Target, prefoldin subunit 4 from Prymnesiaceae (possibly a single domain of it): MGDDDVEVRWEDQQKINTFGRLNTRMHDLEDEIKEKVSKSELLDDAANEIILADDDELIRYVFGECYFEVSKDRADELLEEQKAKVDEEVETLKKELGGINDTLTNLKKQLYARFGGNINLEE

Starting binder, a nanobody of 116 residues: EVKLVESGGGLVQPGGSLRLSCAASGSKSSPVLWGWYRQTPGKQRDLVADILERGDADYGDSVKGRFTISRDNTKNTVYLQMNSLKPEDTAVYYCYGFGIGEGFYWGQGTQVTVSS

Structure prediction before any mutation:
């Protein structure tokens, strides 16, 4: 049996705790990105539907719990603005997710090097 | 470079309360993970509490139910409310955080002494 009694140092405990907490944040980020990508797709669908409207038709634009009746051109502008904002938010979240994933990968390597088969960091 | 400055430590009687604060400077965004470790003489540092950016908190077994961690991202500050303090809570309390692109960072610690 290749079992060694590796003493758990406080730095090891910090890394284990940090790994678990960042793993939670990683999953939260993945969910938020998925939600915002879905919203971006719905905004594309809405923009495509507006193409079919008559040029002088007023469009019901929904914002939060309110709506406004706006021209086709104004609806198009509002949808483009919303989509650009959502897509920028997605890119920001993806950068954060990448940094967290890199950190998790490094922590995993360090902890496996330290403890080998005595620790399991897989989901 | 990120600096963490703790405050609020001191001497308190058993059963008393203290509130620790930790302010972060040198960063444009709040830490993703923020929390407290403590160290008693002759022992390693132990997790007291931590809190994620969205407020999900975790606690060490010995302080659960007595301590509450919170954060104010607009003031870039984390707080630890310590109630029902016991002599066993006597330690140096270290603020600790993690920021994307900034890594891990520590405060210098603040002494909490619970004694008659």
């Amino acid at each position: 049996m290749g079992d060694d009694d590796v003493e758990v140092r406080w730095e090891d405990q910090q890394k284990i705790n940090t790994f678990g907490r960042l793993n939670t944040r990683m999953h939260d980020l993945e969910d938020e990105i998925k939600e915002k990508v879905s919203k971006s797709e719905l905004l594309d669908d809405a923009a495509n539907e507006i193409i079919l409207a008559d040029d002088d038709e007023l469009i019901r634009y929904v914002f939060g719990e309110c709506y406004f009746e706006v021209s086709k051109d104004r609806a198009d502008e509002l949808l483009e603005e919303q989509k650009a904002k959502v897509d920028e938010e997605v890119e920001t979240l993806k950068k954060e997710l990448g940094g967290i994933n890199d950190t998790l990968t490094n922590l995993k390597k360090q902890l496996y090097a330290r403890f080998g088969g005595n620790i399991n960091l897989e989901e | 470079e990120v600096k963490l400055v703790e405050s609020g430590g001191g001497l308190v009687q058993p059963g008393g309360s203290l509130r620790l604060s930790c302010a972060a400077s040198g960063s444009k965004s709040s830490p993703v993970l923020w929390g407290w470790y403590r160290q008693t003489p002759g022992k390693q540092r132990d997790l007291v509490a931590d809190i994620l950016e969205r407020g999900d908190a975790d606690y060490g077994d010995s302080v659960k139910g007595r301590f509450t961690i919170s954060r104010d991202n607009t003031k870039n500050t984390v707080y630890l409310q310590m109630n029902s303090l016991k002599p066993e809570d006597t330690a140096v309390y270290y603020c600790y955080g993690f920021g994307i692109g900034e890594g891990f960072y520590w405060g210098q610690g603040t002494q909490v002494t619970v004694s008659s």

The site lay on the target's helices, with W10, Q14, T18, R21, L22 and R25 along one stretch and E96, G99, I100, T103 and L107 along another. The binder's framework residues Y37, Q44, R45 and W106 gathered around target W10 and Q14. Its CDR2 loop met R21, and CDR3 reached across both stretches.

Every structure and binding outcome described here was computed, and none was measured. Each variant was made from the best design so far, the incumbent, and compared with it. Numbering is sequential along each chain and follows no antibody scheme.

## Variant 1: D56P/D58P

Two CDR2 aspartates became prolines. Binder D56 had formed a salt bridge and a backbone hydrogen bond with target R21, which D58 only grazed. The pair of mutations was expected to lower affinity sharply, and no reliable pose emerged. Proline has neither a charge nor an amide hydrogen, and it restricts the backbone, so lost bonds or a distorted loop could have been responsible.

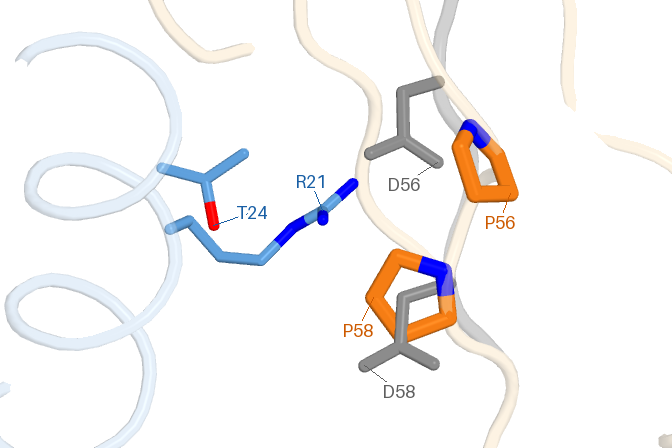
D56P/D58P laid onto the incumbent's pose near target R21 and T24, with old side chains in gray, new ones in orange and target residues in blue. Here and below, any dashes link polar atoms that lie close in one sampled model; the description keeps to bonds found in a majority of the models.

## Variant 2: I100R

Binder I100, in CDR3, had rested against target G99. When arginine was tried there, modelled binding dropped. R100 still lay on G99, and binder R54 gained a salt bridge to target E96, but framework Q44 lost its packing on target W10. These mixed changes did not clearly explain the decline.

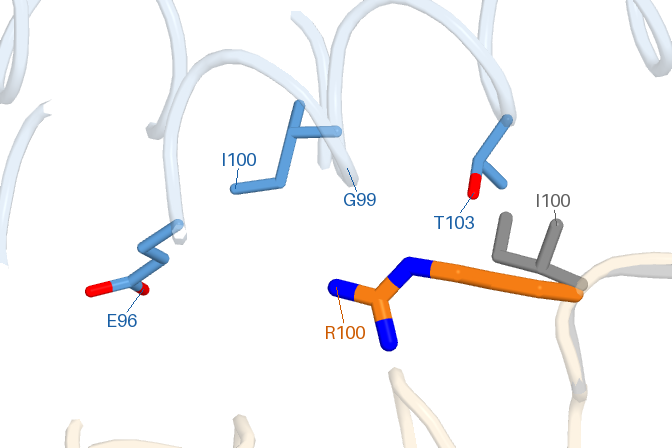
I100R near target E96, G99, I100 and T103, with the old binder laid onto the new pose.

## Variant 3: F104R

The CDR3 ring of F104 had lain against target T18 and L107. Exchanging it for arginine brought a large loss of predicted affinity, and the binder could no longer be placed with confidence. A long, charged side chain was probably hard to accommodate beside a leucine and a threonine methyl group.

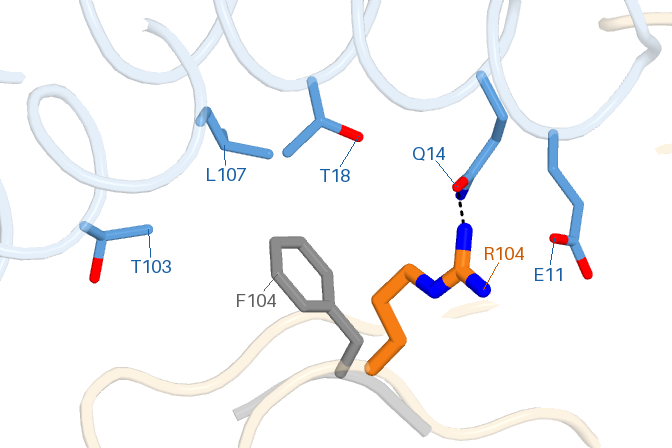
F104R with target E11, Q14, T18, T103 and L107.

## Variant 4: L52F

This mutation enlarged a CDR2 leucine that had packed against target R21. With L52F adopted, the target was predicted to be held more weakly. The ring reached R21, L22 and R25, but binder D50 stopped packing on R21 and D56 lost its salt bridge to it. In this pose, the wider contact seemed to come at the expense of the aspartates' hold on the arginine.

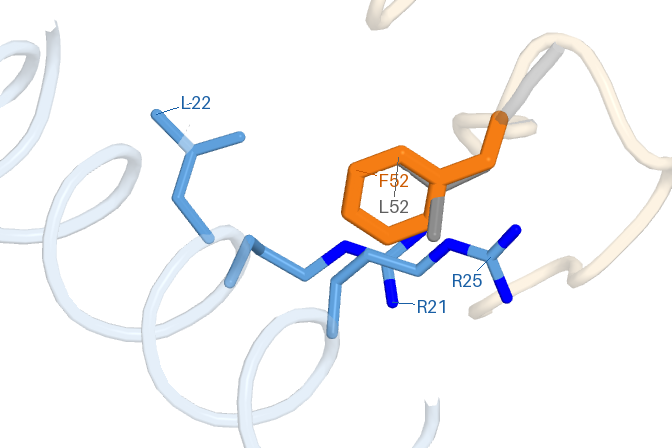
L52F near target R21, L22 and R25, with the old binder laid onto the new pose.

## Variant 5: I51M/F98N

Binder I51 had only brushed target R21, whereas F98, in CDR3, had bridged L22 and T103. The computed change in binding was a large decrease, with no dependable pose. Replacing a bridging ring with a small polar amide was a plausible cause, although its effect could not be separated from that of I51M.

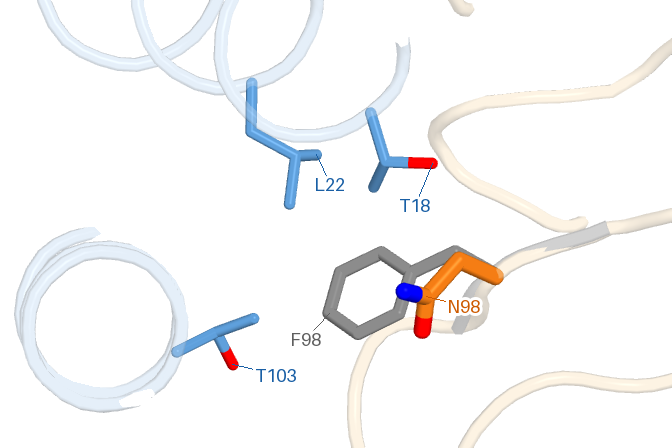
F98N laid onto the incumbent's pose near target T18, L22 and T103.

## Variant 6: V32I/L52R

V32, in CDR1, had been in marginal contact with target L22 and I100, and binder L52 had leaned on R21. Together the mutations were expected to weaken binding greatly. No convincing complex was found. An arginine at position 52 might have been repelled by target R21 and R25, though the added bulk at 32 could also have contributed.

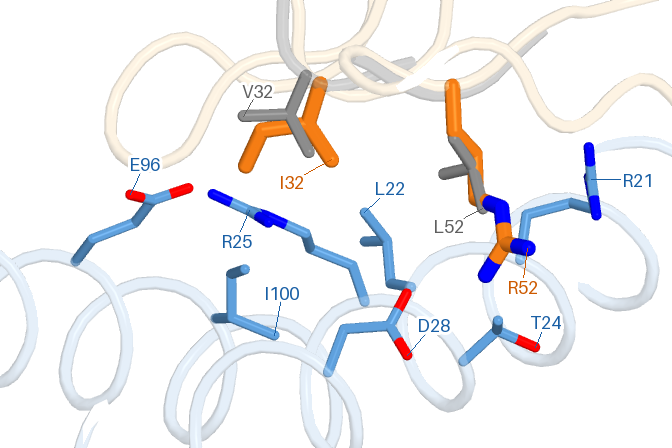
V32I/L52R laid onto the incumbent's pose, with target residues including R21, L22, R25 and I100.

## Variant 7: L33W

The CDR1 residue L33 had sat against target T18 and R21. With tryptophan in its place, binding fell steeply in the model, which gave no trustworthy pose. The indole was probably too large for the space between the loop and the helix.

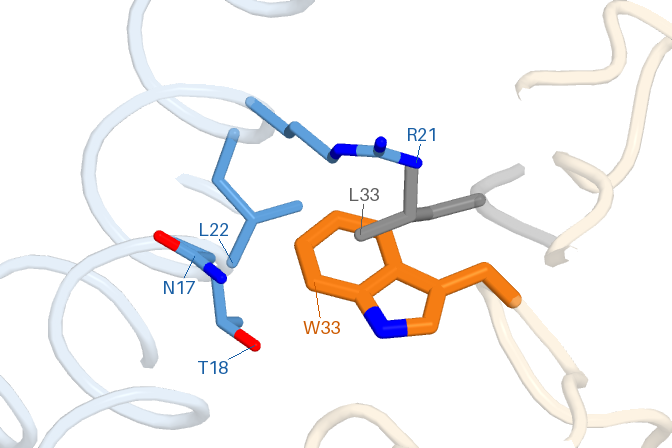
L33W with target N17, T18, R21 and L22.

## Variant 8: L52T

Here the binder leucine lying on target R21 became a smaller, more polar threonine. The variant showed a loss of predicted affinity. T52 hardly reached R21, and both the packing of binder D50 and the salt bridge of D56 with that arginine disappeared. Leucine had apparently helped to position R21 for the two aspartates.

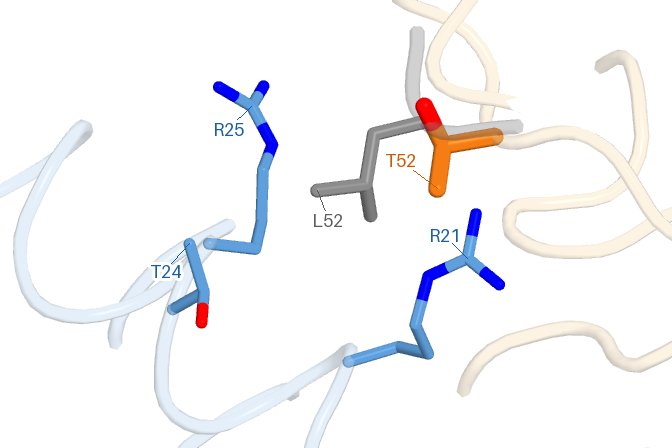
L52T with target R21, T24 and R25.

## Variant 9: D50Y

Binder D50 had both packed against target R21 and paired with its charge. Were D50Y adopted, the prediction was for a far weaker hold on the target. The pose became uncertain, perhaps because tyrosine removed a charge partner while crowding the site. The starting design was still the incumbent.

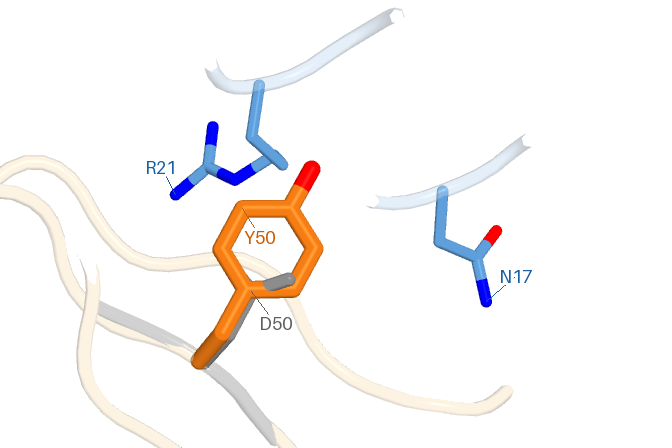
D50Y laid onto the incumbent's pose near target N17 and R21.

## Variant 10: Y96L/F104S

Both mutations fell in CDR3, where Y96 had skimmed target Q14 and F104 had covered T18 and L107. The computed change in binding was an increase, and this variant became the incumbent.

L96 remained at the fringe of Q14, and S104 made no lasting contact, but the pose shifted. Binder F98 took over target T18 and L107 while leaving L22, and L33 lost its packing on T18. Binder R54 settled against target E96, and the like-charge approach of binder E53 to E96 was relieved. The benefit probably came from this reseating, which could not be assigned to either mutation alone. The F104 ring was thus dispensable in this setting, suggesting that F104R had suffered partly from the arginine itself.

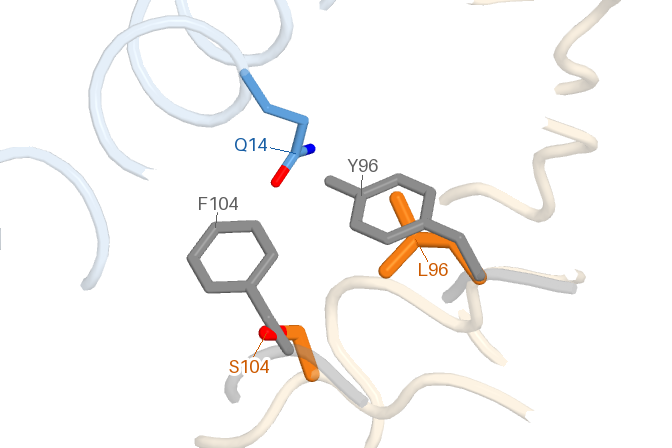
Y96L/F104S near target Q14, with the old binder laid onto the new pose.

## Variant 11: D58E

In the new incumbent, binder D58 lay just at the edge of target R21. Lengthening it to glutamate was expected to lower affinity, and the mutation was not kept. Yet E58 packed against R21 and formed a salt bridge with it, while binder R54 gained another with target E32. The contacts did not account for the outcome.

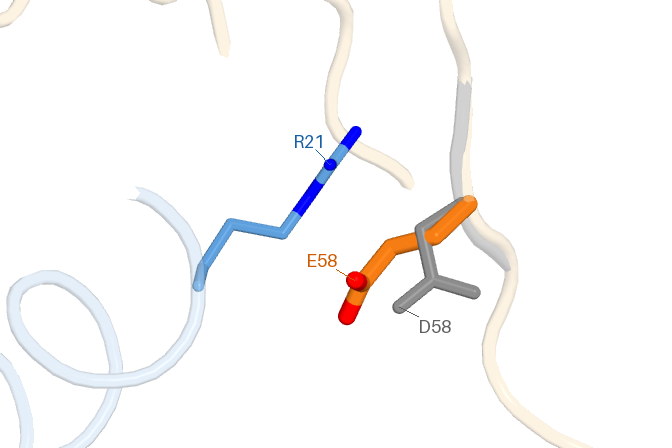
D58E beside target R21.

## Variant 12: L52F

Phenylalanine was tried again, now alongside Y96L/F104S, where binder L52 touched both R21 and R25 of the target. Modelled binding rose, and the mutation was carried forward.

F52 spanned target R21, L22, R25 and I100, linking both helical stretches. Binder D56 gave up its backbone hydrogen bond to R21 but kept that salt bridge, and added packing and a salt bridge with R25. An aromatic ring suits such a patch, since it can lie against arginines as well as aliphatic side chains. The shifted pose had probably made room for it without the disruption seen in variant 4.

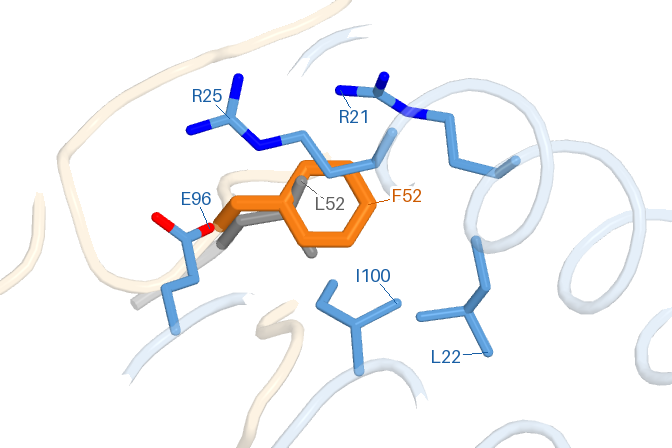
L52F with target R21, L22, R25, E96 and I100.

## Variant 13: F52M

Methionine replaced the binder ring that lay among target R21, L22, R25 and I100. The result was a large loss of predicted affinity. M52 retained the other contacts but missed I100, and binder D56 lost its salt bridge to R25. A flexible hydrophobic chain seemed a poor substitute for a broad, rigid face.

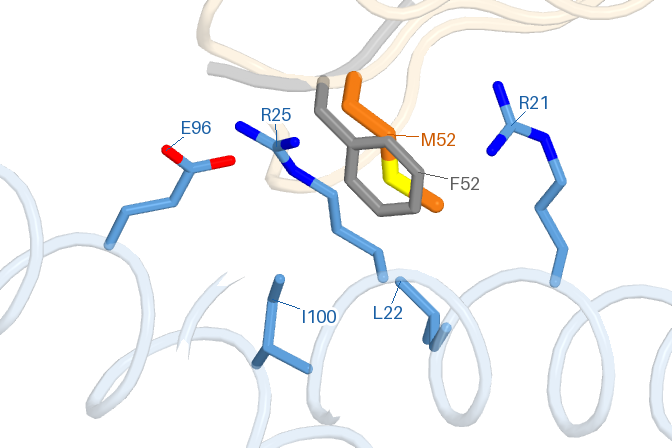
F52M with target R21, L22, R25, E96 and I100.

## Variant 14: D50T/F98L

In the incumbent, D50 was paired with target R21, and F98 touched T18, T103, L107 and once again L22. With both mutations adopted, the target was predicted to be held far more weakly. T50 offered R21 only a hydrogen bond, and L98 kept just T18 and T103. Binder F52 also lost target I100, and D56 its salt bridge to R21. Charge pairing and nonpolar packing had both eroded, so neither mutation could be singled out.

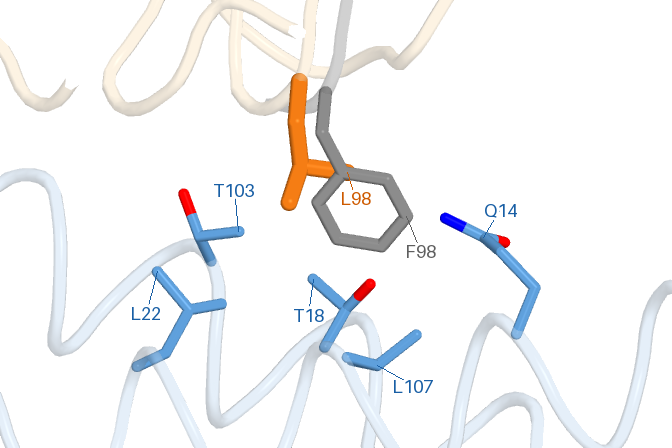
F98L with target Q14, T18, L22, T103 and L107.

## Variant 15: V32L/F98I

Binder V32 had by now settled on target G99 and I100, while F98 covered T18, L22, T103 and L107. The computed effect on binding was a decrease. I98 retained only T18, whereas L32 reached L22, I100 and T103. Binder I100 gained target G99, but F52 lost target I100 and E53 left E96. The larger residue at 32 may have partly filled the space vacated by the F98 ring without fully replacing it.

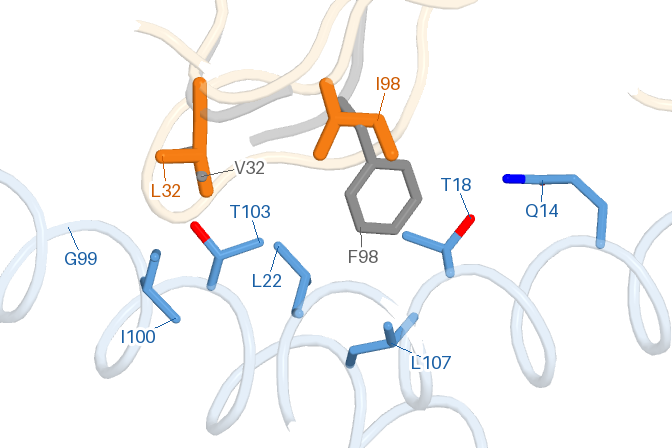
V32L/F98I with target residues including T18, L22, G99, I100, T103 and L107.

## Variant 16: V32L/F52A

These mutations enlarged binder V32, which lay on target G99 and I100, and truncated F52, which spanned R21, L22, R25 and I100. They were expected to reduce affinity greatly, and no reliable pose remained. Since V32L had allowed a pose in variant 15, removal of the ring was the likelier cause, although it was not tested alone.

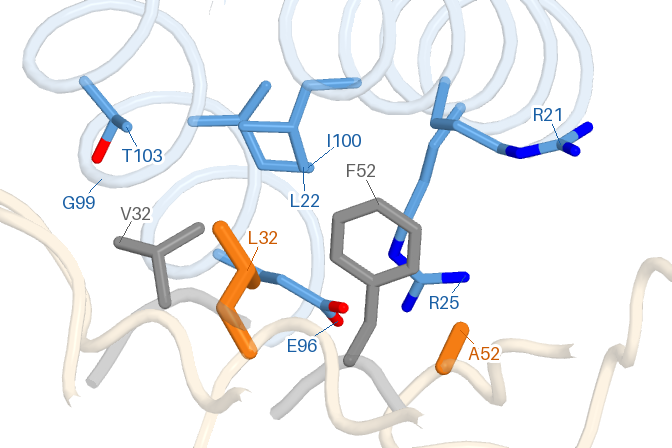
V32L/F52A with target residues including R21, L22, R25, G99 and I100.

## The resulting design

The best design carried L52F/Y96L/F104S: EVKLVESGGGLVQPGGSLRLSCAASGSKSSPVLWGWYRQTPGKQRDLVADIFERGDADYGDSVKGRFTISRDNTKNTVYLQMNSLKPEDTAVYYCLGFGIGEGSYWGQGTQVTVSS

Its predicted binding was far better than that of the starting design, and its interface was modelled with moderate confidence.

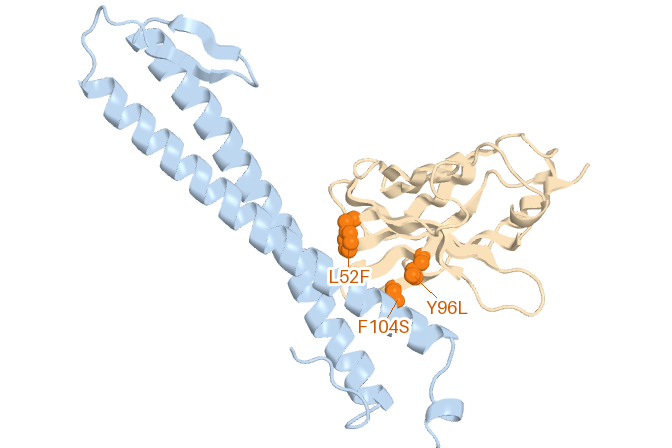
The whole final complex, with the target in pale blue, the binder in pale orange and the side chains that differ from the start as orange spheres.

Against this target, the predictions favored two aromatic rings bridging the helices: binder F52 over target R21, L22, R25 and I100, and F98 over T18, L22, T103 and L107. Beside them they favored aspartates at binder positions 50 and 56, both paired with target R21 and the latter also with R25. Binder V32 fitted against target G99 and I100. Framework Y37, Q44, R45 and W106 covered target W10 and Q14, although they were never varied.

Phenylalanine at 52 was favored only after Y96L/F104S had reseated the binder, so its value depended on the pose. The predictions disfavored tryptophan at 33, arginine at 100 or 104, and glutamate at 58 despite its added salt bridge. They also went against every variant that removed the ring at 98, gave up an aspartate at 50 or 56, or put a small, flexible or positively charged replacement at 52.